The surface that the binder covers on this target, a C40 family peptidase from Blautia, combines a helix rich in aromatic side chains, a neighbouring set of strands, and a rim of loops. The starting design, a 67-residue minibinder, lays its first helix across it. No binding measurements enter what follows: every structure and every outcome is a prediction.

Target sequence: MDCSGFTQQIFGHFGYSLPRTSDAQAGSGVGISYSESRAGDIIVYPGHVAILTGDGGIVHASNSAPYPKGGIKYTANALYRNYIAIRRIVQ

Starting binder: PSREELAAVIVDLAEVMALAGGRNPSRARAYEAFRRRLSRIDPRNDLEEWAALVREFKRLAERDAAD

Predicted structure:
Amino acid sequence: MDCSGFTQQIFGHFGYSLPRTSDAQAGSGVGISYSESRAGDIIVYPGHVAILTGDGGIVHASNSAPYPKGGIKYTANALYRNYIAIRRIVQ
Amino acid sequence: PSREELAAVIVDLAEVMALAGGRNPSRARAYEAFRRRLSRIDPRNDLEEWAALVREFKRLAERDAAD
Repeated sequence: MDCSGFTQQIFGHFGYSLPRTSDAQAGSGVGISYSESRAGDIIVYPGHVAILTGDGGIVHASNSAPYPKGGIKYTANALYRNYIAIRRIVQ
Repeated sequence: PSREELAAVIVDLAEVMALAGGRNPSRARAYEAFRRRLSRIDPRNDLEEWAALVREFKRLAERDAAD
């Protein structure tokens, strides 16, 4: 399961259809600044996407972990790399 | 359900998946049972039941991660 497939699956449980790619997800929902971001918003990086946990961290399917089951993990710093967009899907 | 409640449940589910995905496959039966129970609940209609189930399995996953 890749990064954008993970977000599709999570939000799909709640009836929200996200597009297949992380780049397309950068245009989904409502654009939010980092300072206004909340748990449940998505953060989009070049070629990657994650779900903000509200504590400064993210949960994401990381492609840098090719062996682990699912490759889904928590990373404590959402700003570990530059982001291009934060989008609020649940309004 | 409120926006805040729904966002919290989304985050709880994501965190459960991270705990389950990074952990011991010998727990696979418990996590498969979780997914089956979850699939029988429509979160748009029964968010409280859905959220309670997710929280139950989050506690299980956190306990497993602490080994």

The first variant puts glutamate in place of the binder's Ile10 and arginine in place of Pro43. The isoleucine sits in helix 1 against the target's Ile10, Phe11 and Phe14, while the loop proline touches Phe14. The variant ranks far worse than the start, and no reliable bound arrangement emerges. Burying a charge among nonpolar side chains is a likely cause, though the arginine may contribute.

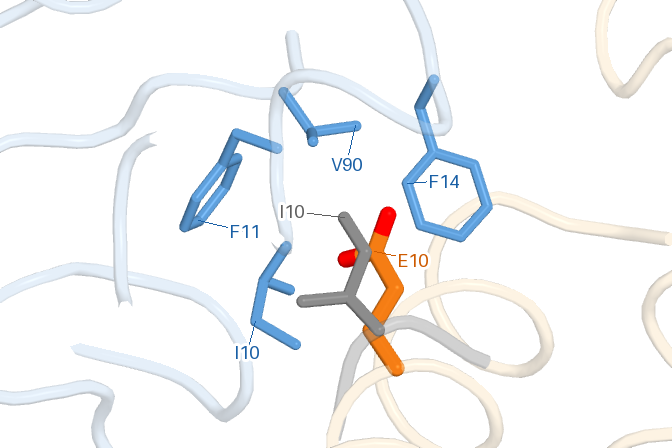
Glutamate in place of binder Ile10, overlaid on the earlier pose near target Ile10, Phe11, Phe14 and Val90, with the old side chain gray, the new orange and the target blue. Here and below, any dashes link polar atoms that lie close in one sampled model; the description keeps to bonds found in a majority of the models.

Returning to the start, take proline in place of Arg3 and phenylalanine in place of Trp50. Arg3 touches the target's Val90 and Gln91, close to its Arg38 and Arg88; Trp50, in helix 3, rests on target His13 and Phe14. Predicted binding is stronger, making this the best design so far. Both new residues keep the old packing partners. Relief of repulsion between arginines may explain the gain, but the two changes cannot be separated.

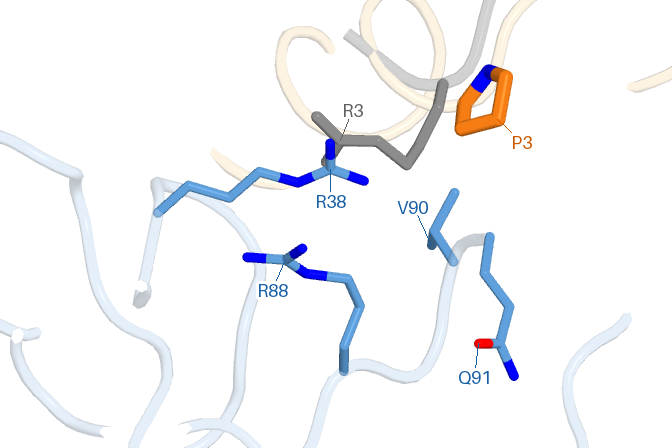
Proline in place of Arg3, with target Arg38, Arg88, Val90 and Gln91.

Next come aspartate in place of binder Ile10, which lies against target Phe11 and Phe14, and glutamate in place of Arg23, a loop residue with no lasting target contact. The pair is predicted to diminish binding greatly, and the binder's placement becomes uncertain. As with glutamate at position 10, the aromatic patch probably cannot compensate a carboxylate for lost water.

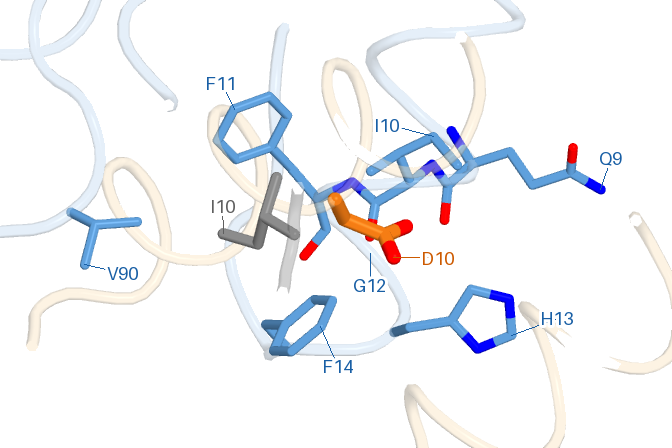
Aspartate in place of binder Ile10, overlaid on the earlier pose beside target residues Gln9 through Phe14 and Val90.

Another variant has isoleucine in place of Leu6, which touches target Phe14 and Val90, and aspartate in place of Arg23. It ranks better, and both changes carry forward. Ile6 keeps only Val90, while the binder's Leu13 trades target His13 for Phe14 and its Glu4 settles against target Arg38. Asp23 grazes target Lys69. Better seating of the helix or a more suitable charge near the lysine could be responsible.

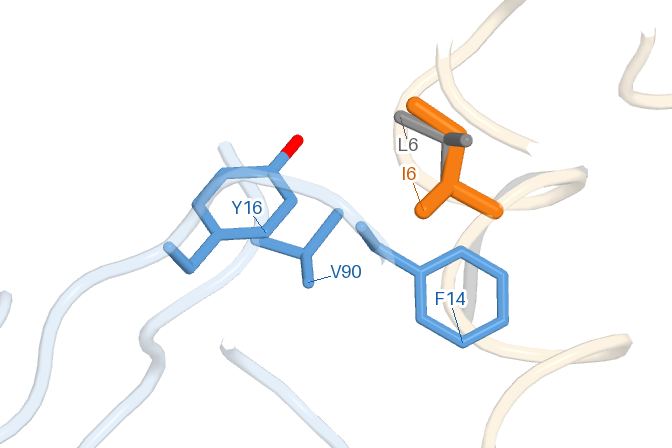
Isoleucine in place of Leu6, with target Phe14, Tyr16 and Val90.

Further along helix 1, consider serine in place of Ala14 and asparagine in place of Glu15. The alanine touches target Val59; the glutamate touches target Thr53, near the like-charged Asp55. The modelled interaction gets weaker. Ser14 still meets Val59, but Asn15 only brushes Thr53, Val59 and Tyr74, and two binder leucines lose target Phe14. A hydroxyl in a nonpolar spot, or looser packing, may outweigh any relief of repulsion.

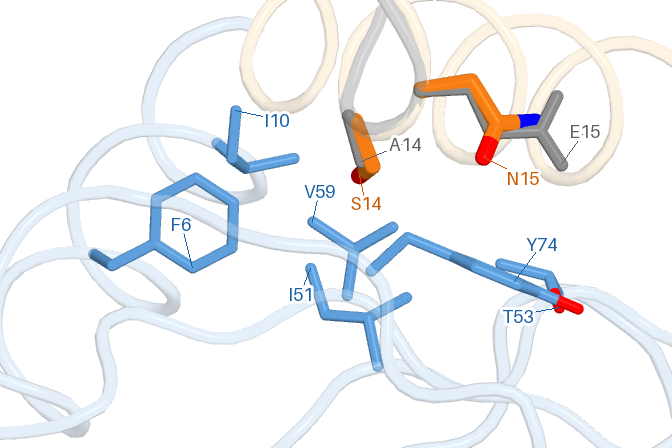
Serine in place of Ala14 and asparagine in place of Glu15, with target Phe6, Ile10, Ile51, Thr53, Val59 and Tyr74.

With tryptophan in place of Glu15 and arginine in place of Pro43, the residues replaced are those touching target Thr53 and the target's His13–Phe14 pair, respectively. This variant is predicted to bind much worse. Trp15 adds target Tyr74, and Arg43 hydrogen-bonds to the His13 backbone, yet the binder's Leu13 and Arg44 both leave Phe14. The bulkier side chains may displace the binder.

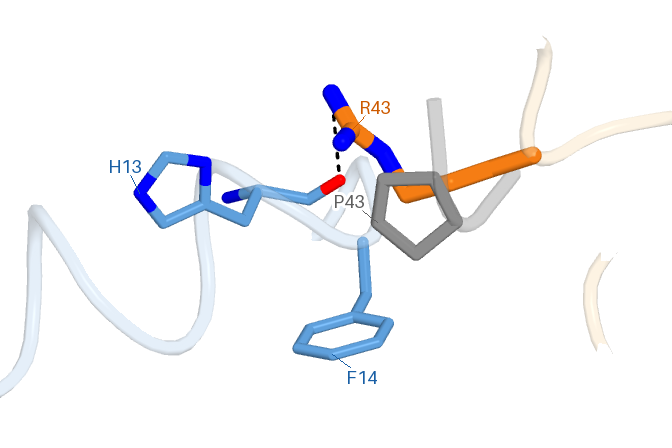
Arginine in place of Pro43, with target His13 and Phe14.

Now take isoleucine in place of the binder's Leu38, a helix 2 residue with no regular target contact. The change is predicted to boost binding and joins the best design so far. Ile38 also stays clear of the target, but binder Gly22 gains a backbone-to-backbone hydrogen bond with target Pro68, binder Tyr31 reaches target Tyr67, and the two Ile10 side chains meet. The effect is presumably indirect, through the binder's internal packing.

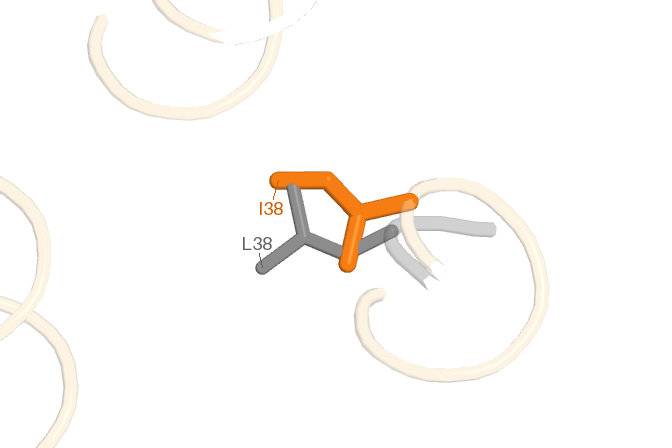
Isoleucine in place of binder Leu38, with no target residue near enough to draw.

Alanine in place of Pro43 removes the ring that lies on target His13 and Phe14. The variant ranks worse. Ala43 reaches only Phe14; the binder's Leu13 also slips off Phe14, and its Gly22 loses the bond to target Pro68. Proline probably helps by both covering this edge and stiffening its loop.

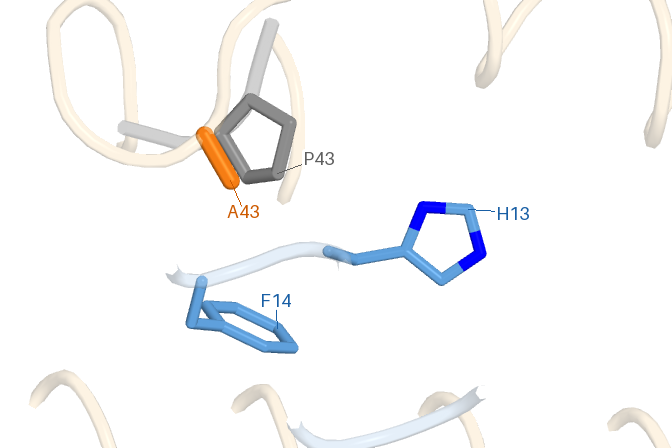
Alanine in place of Pro43, with target His13 and Phe14.

The loop after helix 1 receives serine in place of Gly21 and valine in place of Gly22. These glycines hydrogen-bond through their backbones to target Tyr67 and Pro68, respectively. Predicted binding is weaker. Ser21 bonds to the backbone of target Ile72 instead, Val22 finds no stable partner, and binder Tyr31 leaves Tyr67. The turn may need backbone angles that glycine adopts most easily.

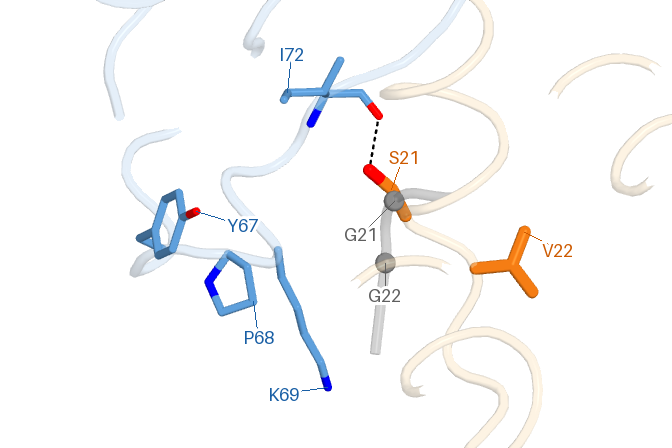
Serine in place of Gly21 and valine in place of Gly22, with target Tyr67, Pro68, Lys69 and Ile72.

Isoleucine in place of Leu13 alters the shape of a side chain lying on target Ile10 and Phe14. The modelled interaction gets much weaker. Ile13 keeps both partners, though binder Leu47 loses target Phe14 and binder Arg44 loses target Gly15. These shifts hardly explain so large a drop; branching next to the backbone may fit poorly here.

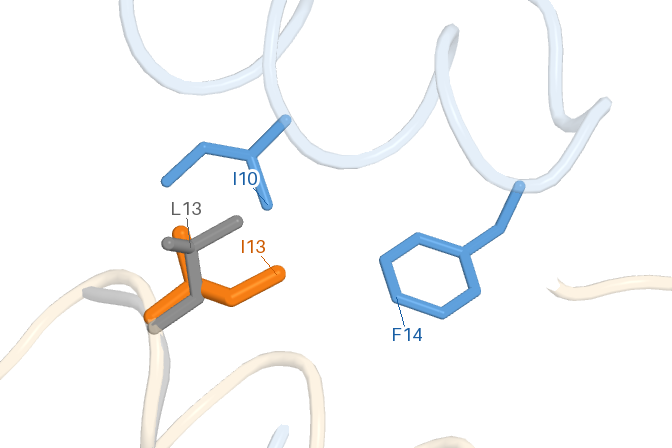
Isoleucine in place of Leu13, with target Ile10 and Phe14.

The next variant has arginine in place of Pro3 and phenylalanine in place of Met17. Pro3 touches target Val90 and Gln91; Met17 touches target Phe6 and Ile72, and its backbone bonds to target Tyr67. The design is predicted to bind worse. Arg3 keeps the proline's partners, while Phe17 adds target Ile10 but lacks the hydrogen bond. Either the rigid ring or the positive charge restored near a basic rim could be the cause.

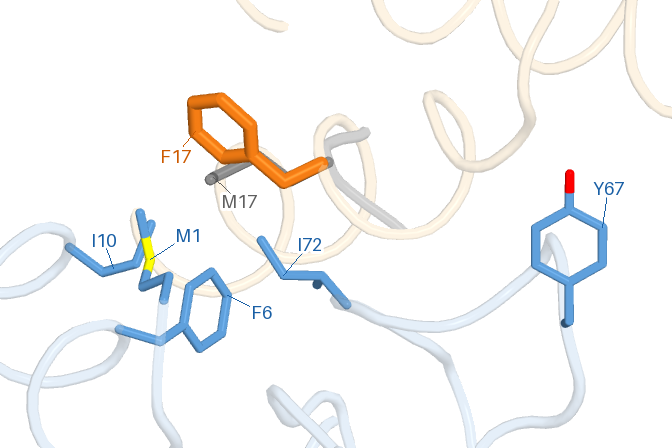
Phenylalanine in place of Met17, with target Met1, Phe6, Ile10, Tyr67 and Ile72.

Tyrosine in place of Glu15 is a single change at the residue touching target Thr53. It ranks far worse. Tyr15 keeps Thr53, adds target Tyr74 and hydrogen-bonds to target Asp55, but the binder's Leu13, Gly22 and Tyr31 lose target Phe14, Pro68 and Tyr67, respectively. As with tryptophan, a large ring seems to gain local contacts at the expense of the overall fit.

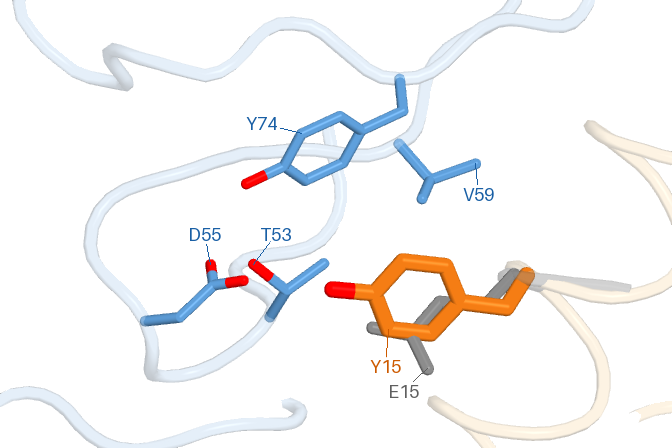
Tyrosine in place of Glu15, with target Thr53, Asp55, Val59 and Tyr74.

Serine in place of Gly21 and alanine in place of Tyr31 alter two partners of target Tyr67, one a backbone hydrogen bond and the other a packing contact. Together they are predicted to diminish binding. Ser21 turns to target Ile72, Ala31 has no consistent contact, and binder Gly22 loses target Pro68. A looser hold on this target loop is the likely reason.

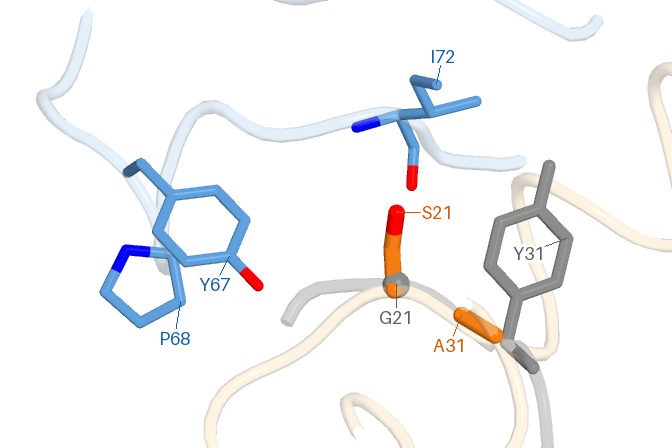
Serine in place of Gly21 and alanine in place of Tyr31, with target Tyr67, Pro68 and Ile72.

Two residues bordering target Phe14 are then replaced together, with isoleucine in place of Leu13 and alanine in place of Pro43. Predicted binding is far weaker. Ile13 retains its partners, Ala43 misses target His13, and binder Gly22 and Tyr31 lose their contacts. The isoleucine, which causes a large drop alone, probably accounts for much of this.

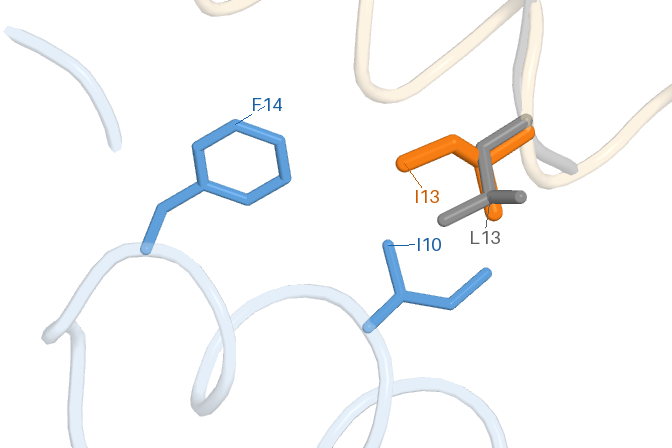
Isoleucine in place of Leu13, shown in this double variant with target Ile10 and Phe14.

Consider aspartate in place of Glu4 and proline in place of Gly22. Glu4 both lies against target Arg38 and forms a salt bridge with it, while Gly22 bonds to target Pro68. The result ranks worse. The shorter Asp4 keeps the salt bridge but not the packing, and Pro22 touches target Ile72 instead of Pro68. Proline has no amide hydrogen and restricts the backbone, so it may disturb the turn, although either change could matter.

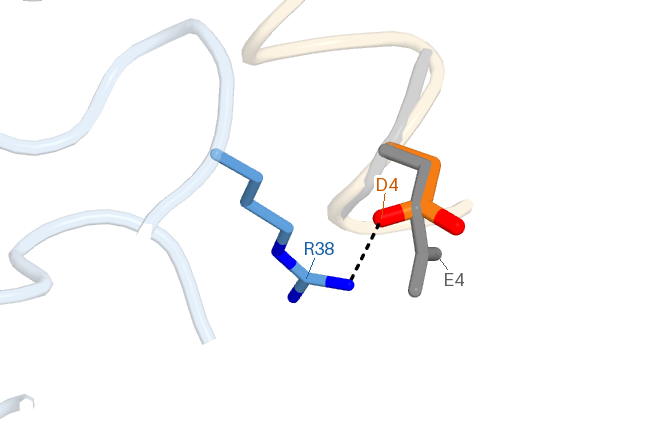
Aspartate in place of Glu4, with target Arg38.

Serine in place of Gly21, which bonds to target Tyr67, is also paired with alanine in place of Pro43, which covers target His13 and Phe14. The modelled interaction gets weaker. Ser21 bonds to the backbones of target Pro68 and Ile72, while Ala43 again misses His13. Since that alanine is unfavorable alone, the serine's own effect remains unclear.

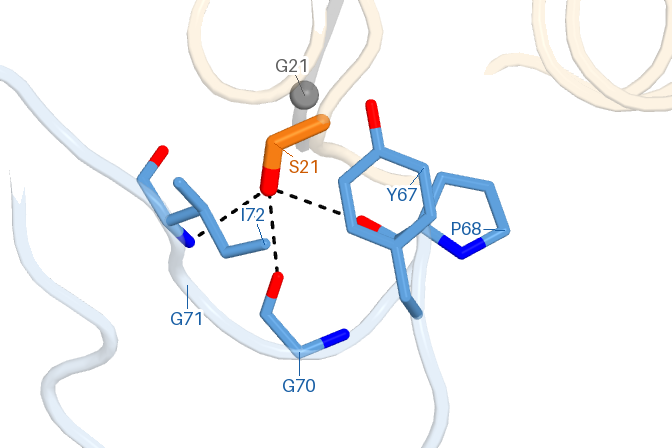
Serine in place of Gly21, with target Tyr67, Pro68, Gly70, Gly71 and Ile72.

The overall best design carries Pro3, Ile6, Asp23, Ile38 and Phe50. It ranks far better than the start, and its interface is predicted with confidence.

Its sequence: PSPEEIAAVIVDLAEVMALAGGDNPSRARAYEAFRRRISRIDPRNDLEEFAALVREFKRLAERDAAD

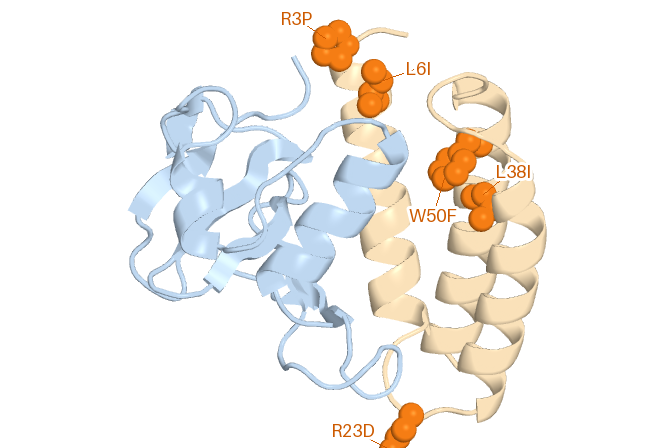
The whole final complex, with the target pale blue, the binder pale orange and side chains that differ from the start as orange spheres.

The predictions favor a nonpolar face on helix 1. The binder's Ile10 and Leu13 cover target Ile10 and Phe14, with leucine clearly preferred to its isomer at position 13. Its small Ala14 and Ala18 lie on target Val59, and its flexible Met17 reaches target Phe6 and Ile72. Binder Pro43, Arg44, Leu47 and Phe50 complete the enclosure of Phe14.

At the edges, the favored design offers Pro3 and Ile6 to target Val90, Glu4 to target Arg38, and Gly21, Gly22 and Tyr31 to the target's Tyr67–Pro68 loop, apparently supported from within by binder Ile38. The predictions argue against aromatic bulk at binder position 15 and alanine at 43. More tentatively, since these changes always come in pairs, they argue against acids at 10, arginine at 3 or 43, and replacing either loop glycine.